# Exploring an antibody interface with a GIY-YIG nuclease family protein

The target is a GIY-YIG nuclease family protein from Bacteroidota: MSYYVYILYSEVQDKYYIGSTQDVTERLDRHNSGKEKYISKYIPWNLVLSLEKETRSEAYQLEIKIKNLKREKLLKFIEKYK

The starting antibody Fv, numbered sequentially along each chain: VH: QVQLQQSGAELVRPGASVTLSCKASGYGFPFNSVHWVKQTPVHGLEWIGTIYPNNGYIAYNQKFKGKAILTAGKSSSTAYMELRSLTSEDSAVYYCTGKYIHDEYWGQGTLVTVSA VL: DVVMTQTPLSLPVSLGDQASISCRSSQSLLENYEVTLLHWYLQKPGQSPNLLIYKVSNRASGVPDRFSGSGSGTDFTLKISRVEAEDLGVYFCSQKQGNTTTFGGGTKLEIK

The predicted pose of the binder on its target:
Amino acid sequence: MSYYVYILYSEVQDKYYIGSTQDVTERLDRHNSGKEKYISKYIPWNLVLSLEKETRSEAYQLEIKIKNLKREKLLKFIEKYK
Amino acid sequence: QVQLQQSGAELVRPGASVTLSCKASGYGFPFNSVHWVKQTPVHGLEWIGTIYPNNGYIAYNQKFKGKAILTAGKSSSTAYMELRSLTSEDSAVYYCTGKYIHDEYWGQGTLVTVSA
Amino acid sequence: DVVMTQTPLSLPVSLGDQASISCRSSQSLLENYEVTLLHWYLQKPGQSPNLLIYKVSNRASGVPDRFSGSGSGTDFTLKISRVEAEDLGVYFCSQKQGNTTTFGGGTKLEIK
Repeated sequence: MSYYVYILYSEVQDKYYIGSTQDVTERLDRHNSGKEKYISKYIPWNLVLSLEKETRSEAYQLEIKIKNLKREKLLKFIEKYK
Repeated sequence: QVQLQQSGAELVRPGASVTLSCKASGYGFPFNSVHWVKQTPVHGLEWIGTIYPNNGYIAYNQKFKGKAILTAGKSSSTAYMELRSLTSEDSAVYYCTGKYIHDEYWGQGTLVTVSA
Repeated sequence: DVVMTQTPLSLPVSLGDQASISCRSSQSLLENYEVTLLHWYLQKPGQSPNLLIYKVSNRASGVPDRFSGSGSGTDFTLKISRVEAEDLGVYFCSQKQGNTTTFGGGTKLEIK
């Protein structure tokens, strides 16, 4: 069973979103469905990076670390692992 | 270095269709989105539409809906725009442009001339 | 659609002059968005447009600091503090709200 840390980009708001899941395709489809009022202004989200982890704890820890990066460092992180 | 390379100039007859291509050079298809832009002396720059190859989302300018059809081949790192039912009003230079992370790249443009 | 109106249409200058180009939107670009996606492009003769300023005031990579952008709401300005020969060409503003992009009509910067 694999766990994924993912980074999405909204071009319409110039905004990054970081999350973790077992199914990136399902989660992205849900974000882009238009049924989540609070994020509808960002649609469409585009997947920029997906990183596999063996455990939920490892994925969550990486998610937190990525969320704490300032934009410059986030972009360098994406470049490094893409 | 990521670059966008567009297909060559087209000389076509009214009523025909043409497909323009926009290929990312380098490794992979790096863009979140590919945008298509029309340039004429009369109307300047007009956005035609945007394709997001990784999620299949496509947005069109209403003016070009039915005129332009956007597709992409992820394995070929190429975006395509088909222009249908050509008229002299479709004669223009067409650009593709792509956003890679926070950089923006423009193709060199493709001249389409519709002549009877 | 949001209409972008650029003035002037032609801007003759002497090298070393300050130049100022205006872009006005038909509606505010602040509505329901966390960022103002107002950009400036320079198209030199025989070339495709190149990004100059993004998000109102940010210089793209490699753009000299003599270029500056400012504005908010409906009124936006591009300034060139000292025009050089390499700055000649046509300047376009653009805006994006949602998935819709519109461009200004262009301003030709040319020698007197």

All structures and binding effects described here are computed, and none has been measured.

## 1. Heavy-chain Y100->Q / light-chain L37->R

The starting design is the first template. Its heavy-chain Y100, in CDR-H3, rests against target K82, while light-chain L37, in CDR-L1, grazes target E11, V12 and D14.

The variant is predicted to bind much more weakly, so the template stays. No reliable pose emerges, and either the lost ring or the added charge could be responsible.

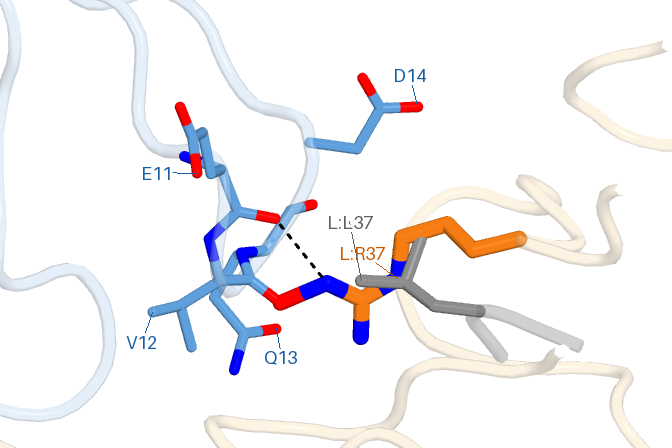
Light-chain L37->R beside target E11, V12, Q13 and D14, with the old side chain gray, the new one orange and target residues blue. Dashes in these pictures mark polar contacts in a single prediction; the text follows the consensus of the predictions, so the two can differ.

## 2. Light-chain E34->D / G98->Y

Light-chain E34, in CDR-L1, forms salt bridges with target K15 and K41 and hydrogen bonds with Q13 and Y42. Light-chain G98, in CDR-L3, only brushes target V12.

This pair is predicted to bind more weakly and is dropped. Aspartate keeps only the K15 bridge, perhaps because it is shorter, and tyrosine finds no stable partner. Light-chain K96 also loses its salt bridge with target E11.

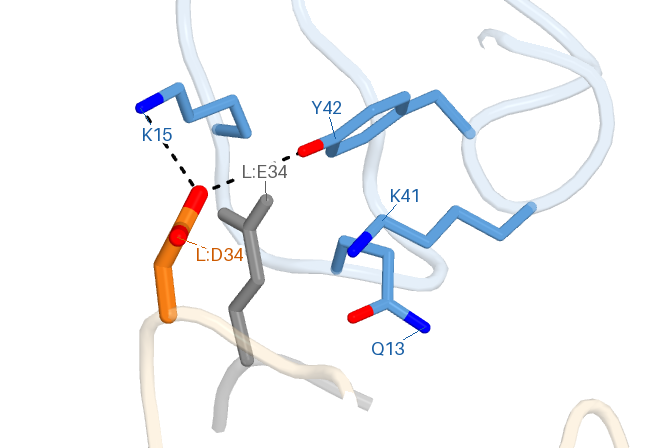
Light-chain E34->D with target Q13, K15, K41 and Y42.

## 3. Light-chain L37->K

Lysine replaces the leucine lying at the edge of target E11, V12 and D14.

With this replacement alone, the antibody is predicted to bind far more weakly, and leucine stays. The variant cannot be placed with confidence. Despite the nearby acids, the cost of stripping water from a charged group may outweigh any attraction.

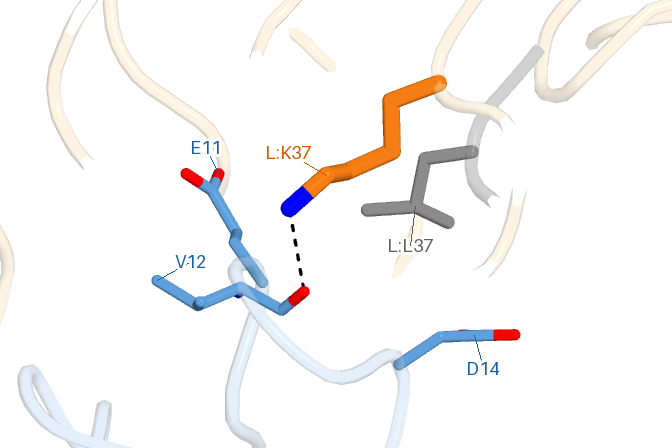
Light-chain L37->K near target E11, V12 and D14.

## 4. Heavy-chain N54->T / N55->V / light-chain E34->M

In CDR-H2, heavy-chain N54 has no lasting contact, while N55 hydrogen-bonds to the backbone of target W45. Light-chain E34 pairs with target K15 and K41.

Predicted to bind much more weakly, the variant is set aside. Its pose is uncertain, but valine and methionine cannot reproduce the old polar side-chain bonds, a plausible cost.

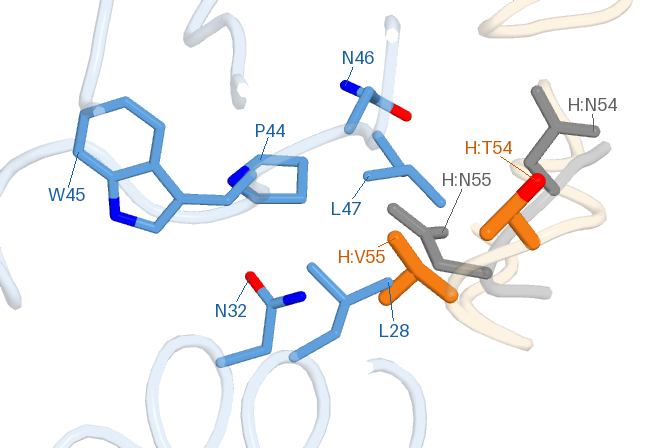
Heavy-chain N54->T / N55->V near target N32, P44, W45 and N46.

## 5. Heavy-chain K99->R / light-chain L37->Y

Heavy-chain K99, in CDR-H3, lies against target Y9 and E11 and hydrogen-bonds to Y9. Light-chain L37 skims target E11, V12 and D14.

The template stands, as this variant is predicted to bind more weakly. Both new side chains are larger and might crowd the interface, though there is no dependable pose to confirm this.

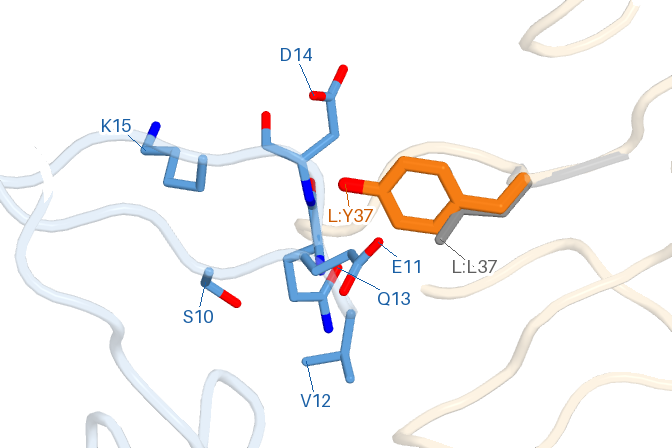
Light-chain L37->Y, laid onto the template's pose, beside target S10 through K15.

## 6. Heavy-chain K99->L / light-chain N99->L

Heavy-chain K99 contacts target Y9 and E11, without a salt bridge. Light-chain N99, in CDR-L3, scarcely reaches target V12, I43 and P44.

The variant is predicted to bind more tightly and becomes the template. Heavy-chain L99 keeps the packing on target Y9 and E11, and light-chain L99 settles against target V12 and P44. Heavy-chain F31 and N32 now engage target L47, and heavy-chain H102 hydrogen-bonds to target Y16. Leucines probably suit these partly nonpolar surfaces, although their separate shares are unresolved here.

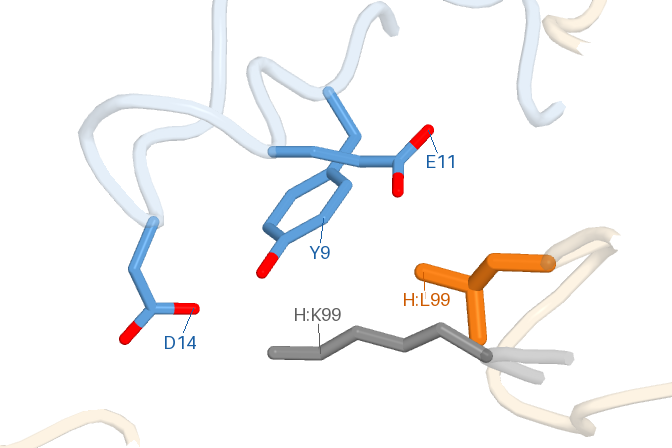
Heavy-chain K99->L with target Y9, E11 and D14.

## 7. Heavy-chain F31->L / Y52->E / light-chain K55->Y

Heavy-chain F31, in CDR-H1, nestles against target T25, L28 and L47. Heavy-chain Y52, in CDR-H2, covers target N32 and P44 and hydrogen-bonds to target N32 and the W45 backbone. Light-chain K55, in CDR-L2, pairs with target D14.

This combination is predicted to bind far more weakly and is discarded. It yields no trustworthy pose; removing two well-packed rings is one possible cause.

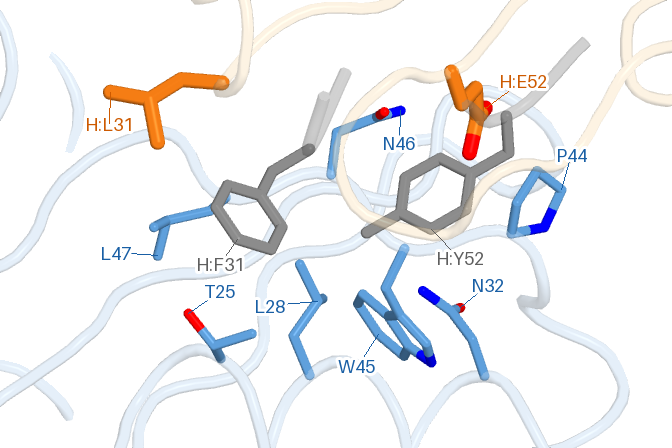
Heavy-chain F31->L / Y52->E with target T25, L28, N32, P44, W45 and L47.

## 8. Heavy-chain Y57->T / D103->R / light-chain K96->I

Heavy-chain Y57, in CDR-H2, rests on target P44, and heavy-chain D103, in CDR-H3, has no regular partner. Light-chain K96, in CDR-L3, forms a salt bridge with target E11.

The result is predicted to bind more weakly, leaving the template unchanged. Threonine hardly reaches P44, neither other newcomer holds a contact, and heavy-chain F31 slips off target T25 and L28. The lost packing and charge pair may outweigh contacts gained elsewhere.

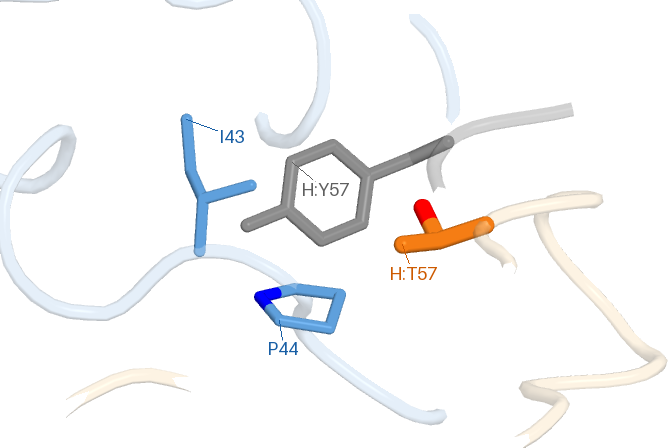
Heavy-chain Y57->T beside target I43 and P44.

## 9. Heavy-chain H35->K / light-chain L37->R

Heavy-chain H35, in CDR-H1, hydrogen-bonds to target E11, while light-chain L37 lightly touches target E11 and D14.

The variant is predicted to bind much more weakly and is not kept. Yet lysine forms a salt bridge with E11, and arginine bonds to the E11 backbone and meets target V12. These contacts do not explain the result; burying two positive charges near one acid may be costly.

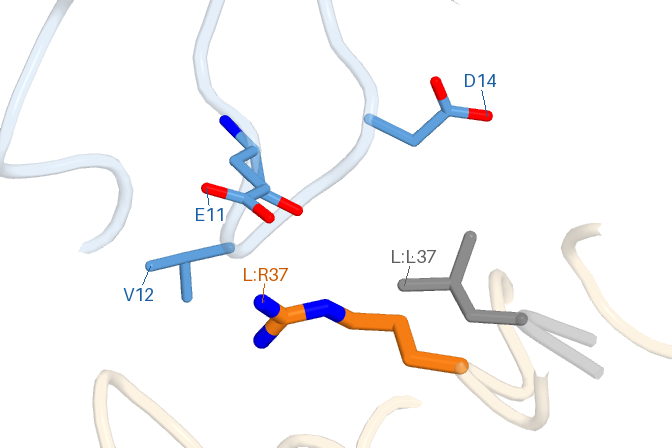
Light-chain L37->R with target E11, V12 and D14.

## 10. Light-chain L37->F

Phenylalanine takes the place of the leucine that just reaches target E11 and D14.

Now the antibody is predicted to bind more tightly, and F37 joins the template. The ring lies across target V12, Q13 and D14, and light-chain K96 gains a bond to the target E11 backbone. A larger nonpolar group seems to fill space without burying a charge. Tyrosine in variant 5 may have suffered from its hydroxyl or from the accompanying replacement.

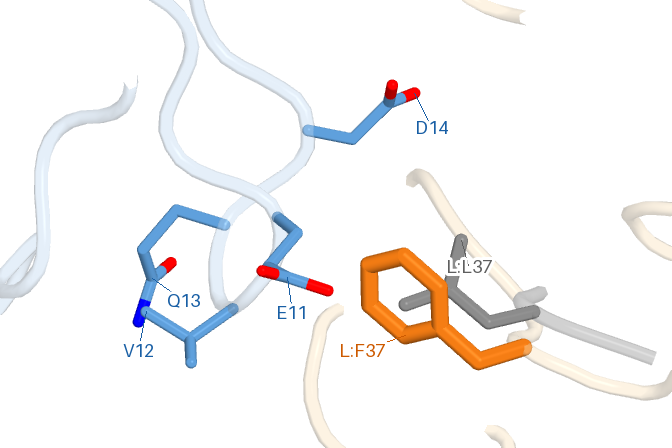
Light-chain L37->F with target E11, V12, Q13 and D14.

## 11. Heavy-chain N32->G / H35->F / I101->L

In CDR-H1, heavy-chain N32 hydrogen-bonds to the target L47 backbone, and heavy-chain H35 to target E11. Heavy-chain I101, in CDR-H3, leans on target V48 and K82.

This variant is predicted to bind far more weakly, so the template holds. The pose shifts: leucine meets target Y9, Y16 and V48, but both hydrogen bonds vanish, as does the backbone pairing of heavy-chain F31 with target L47. Those bonds may help keep the antibody aligned.

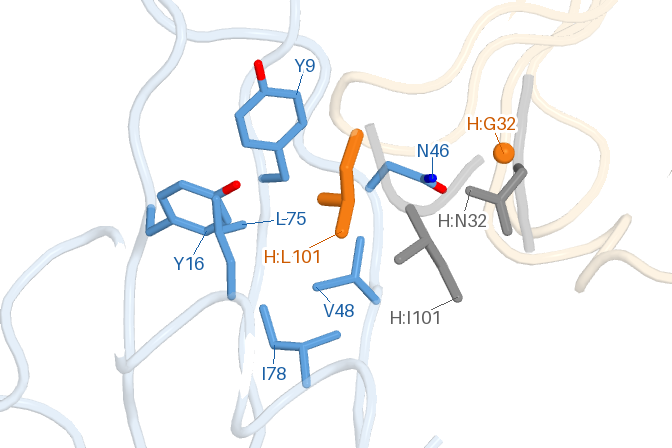
Heavy-chain N32->G / I101->L near target Y9, Y16, N46 and V48, with the template laid onto the new pose.

## 12. Heavy-chain N32->D / S33->G / N55->D

All three original residues make hydrogen bonds, respectively to the target's L47 backbone, N46 and N32 backbone.

Replacing them gives an antibody predicted to bind much more weakly, and it is dropped. No convincing pose is found. Glycine may loosen CDR-H1, and aspartate lacks asparagine's side-chain hydrogen-bond donor.

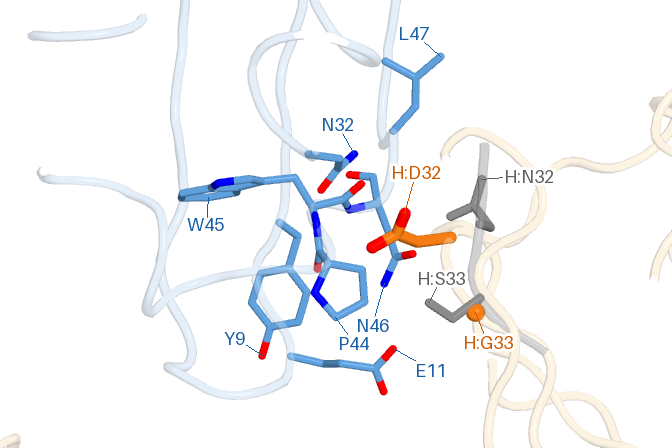
Heavy-chain N32->D / S33->G, laid onto the template's pose, near target E11, W45, N46 and L47.

## 13. Heavy-chain S33->Y

Heavy-chain S33, in CDR-H1, hydrogen-bonds to target N46 through both backbone and side chain.

Serine stays, because the variant is predicted to bind far more weakly. Tyrosine keeps the backbone bond and lies against target P44 and N46, but the side-chain bond disappears, along with the bond from light-chain K96 to the target E11 backbone. A small polar residue apparently fits better than a ring.

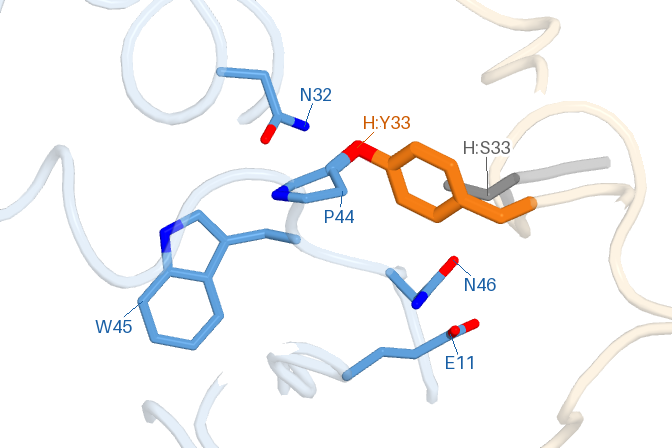
Heavy-chain S33->Y among target E11, P44, W45 and N46.

## 14. Heavy-chain Y100->F / H102->N / light-chain K55->S

In CDR-H3, heavy-chain Y100 now grazes target L47, and heavy-chain H102 touches and hydrogen-bonds to target Y16. Light-chain K55 pairs with target D14 but sits near the positive target R71.

The variant is predicted to bind more tightly, and all three replacements are carried forward. Asparagine bonds to the target L75 backbone and contacts I78, phenylalanine brushes target L47 and V48, and serine has no steady partner. Heavy-chain Y52 gains packing while light-chain F37 loses some. The new bond and relief of charge repulsion could both contribute.

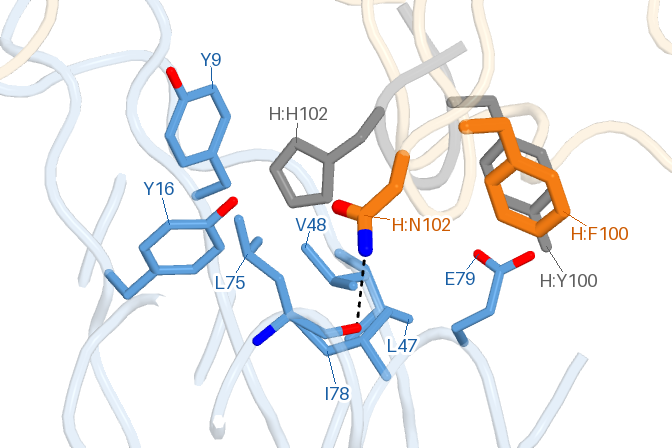
Heavy-chain Y100->F / H102->N with target Y16, L47, V48, L75 and I78.

## 15. Heavy-chain N102->H

Histidine returns in place of the asparagine that engages target L75 and I78.

The reversion is predicted to bind more weakly, so asparagine remains. Histidine regains its bond to target Y16 and lies against Y16 and L75, while heavy-chain Y52 loses its packing on target N46. Asparagine thus matters in its own right, perhaps because its compact amide fits the helix backbone.

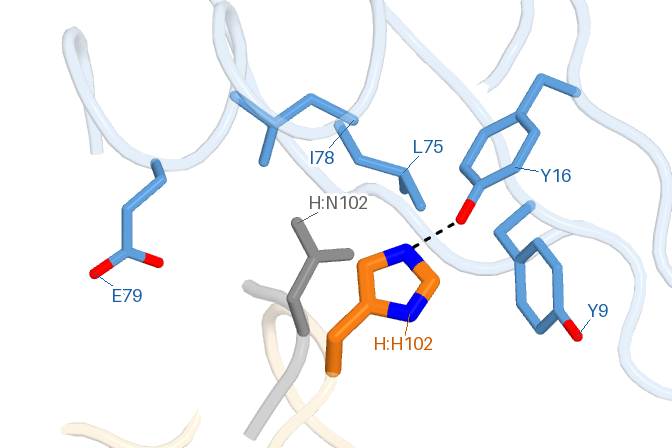
Heavy-chain N102->H beside target Y16, L75 and I78.

## 16. Heavy-chain L99->K

Heavy-chain L99, which rests on target Y9, reverts to lysine.

With the charge restored, the antibody is predicted to bind more weakly, and leucine is retained. Lysine also rests on Y9, though heavy-chain Y52 loses its packing on target N46. The local contacts explain little; leucine is probably easier to bury.

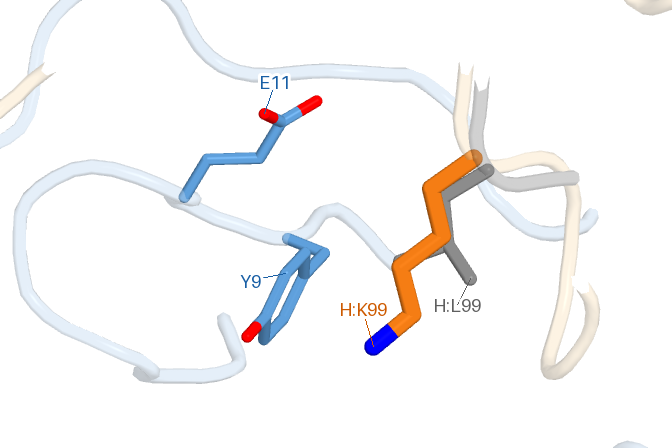
Heavy-chain L99->K with target Y9 and E11.

## 17. Heavy-chain N54->G

Heavy-chain N54 hydrogen-bonds to target D29 in this template.

The variant is predicted to bind about as tightly, and the template is kept. Glycine hardly touches D29, but heavy-chain Y52 takes up a bond to it while giving up one to target N32. This rearrangement may offset the loss.

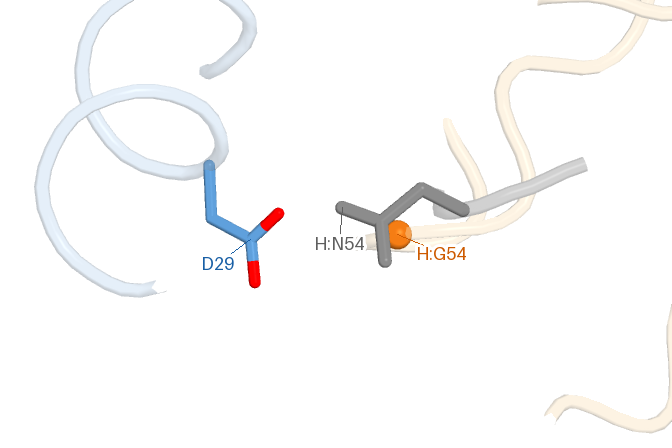
Heavy-chain N54->G beside target D29.

## 18. Heavy-chain F31->Y / N102->H / light-chain K96->M

Heavy-chain F31 sits against target T25, L28 and L47, and heavy-chain N102 against target L75 and I78. Light-chain K96 pairs with target E11.

Predicted to bind much more weakly, this variant is set aside. Tyrosine hydrogen-bonds to T25 and keeps most of the ring's contacts, but histidine merely touches L75 and methionine cannot form a salt bridge. Heavy-chain D103 also loses its bridge to target K82. Together, these polar losses may account for the decline.

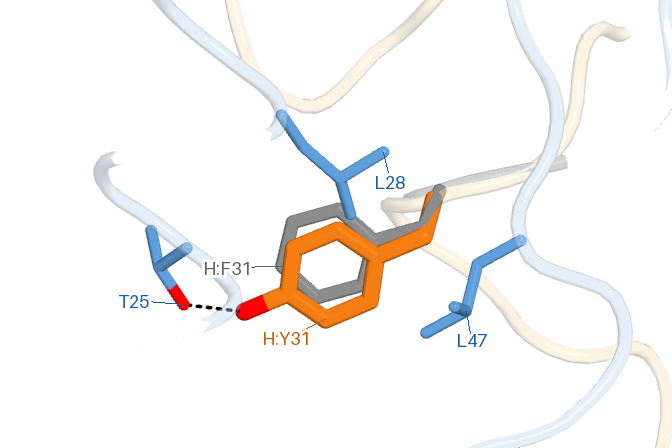
Heavy-chain F31->Y with target T25, L28 and L47.

## The final design and what the target wants

Variant 14 is the best overall, combining heavy-chain K99->L / Y100->F / H102->N with light-chain L37->F / K55->S / N99->L. It is predicted to bind far more tightly than the start, with moderate confidence in the modelled interface.

Final sequence: VH: QVQLQQSGAELVRPGASVTLSCKASGYGFPFNSVHWVKQTPVHGLEWIGTIYPNNGYIAYNQKFKGKAILTAGKSSSTAYMELRSLTSEDSAVYYCTGLFINDEYWGQGTLVTVSA VL: DVVMTQTPLSLPVSLGDQASISCRSSQSLLENYEVTFLHWYLQKPGQSPNLLIYSVSNRASGVPDRFSGSGSGTDFTLKISRVEAEDLGVYFCSQKQGLTTTFGGGTKLEIK

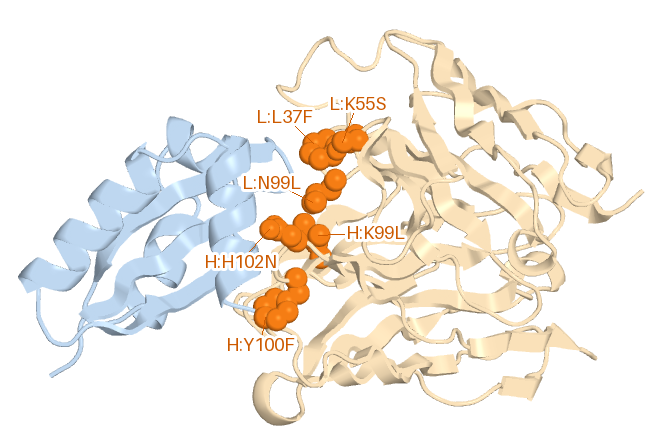
The final complex, with the target pale blue, the antibody pale orange and side chains that differ from the start as orange spheres.

The predictions favor aromatic rings at heavy-chain 31, 52 and 57, covering the target's T25 to N32 helix and I43 to L47 stretch. Beside them, they favor small polar residues: heavy-chain N32, S33 and N55, bonding to target L47, N46 and N32 respectively. Heavy-chain N54 appears dispensable.

Around target Y9 to D14, the preference is for leucine at position 99 of both chains and phenylalanine at light-chain 37, with heavy-chain H35 and light-chain K96 satisfying target E11. Near the target's C-terminus, asparagine is favored at heavy-chain 102, while heavy-chain I101 and D103 meet target K82.

Single replacements support the preferences at heavy-chain 33, 99 and 102 and light-chain 37; the rest rely on combined replacements and modelled contacts. The predictions argue against positive charge at light-chain 37 or heavy-chain 99, a bulky ring at heavy-chain 33, and removing the well-packed aromatics or the polar partners of target E11.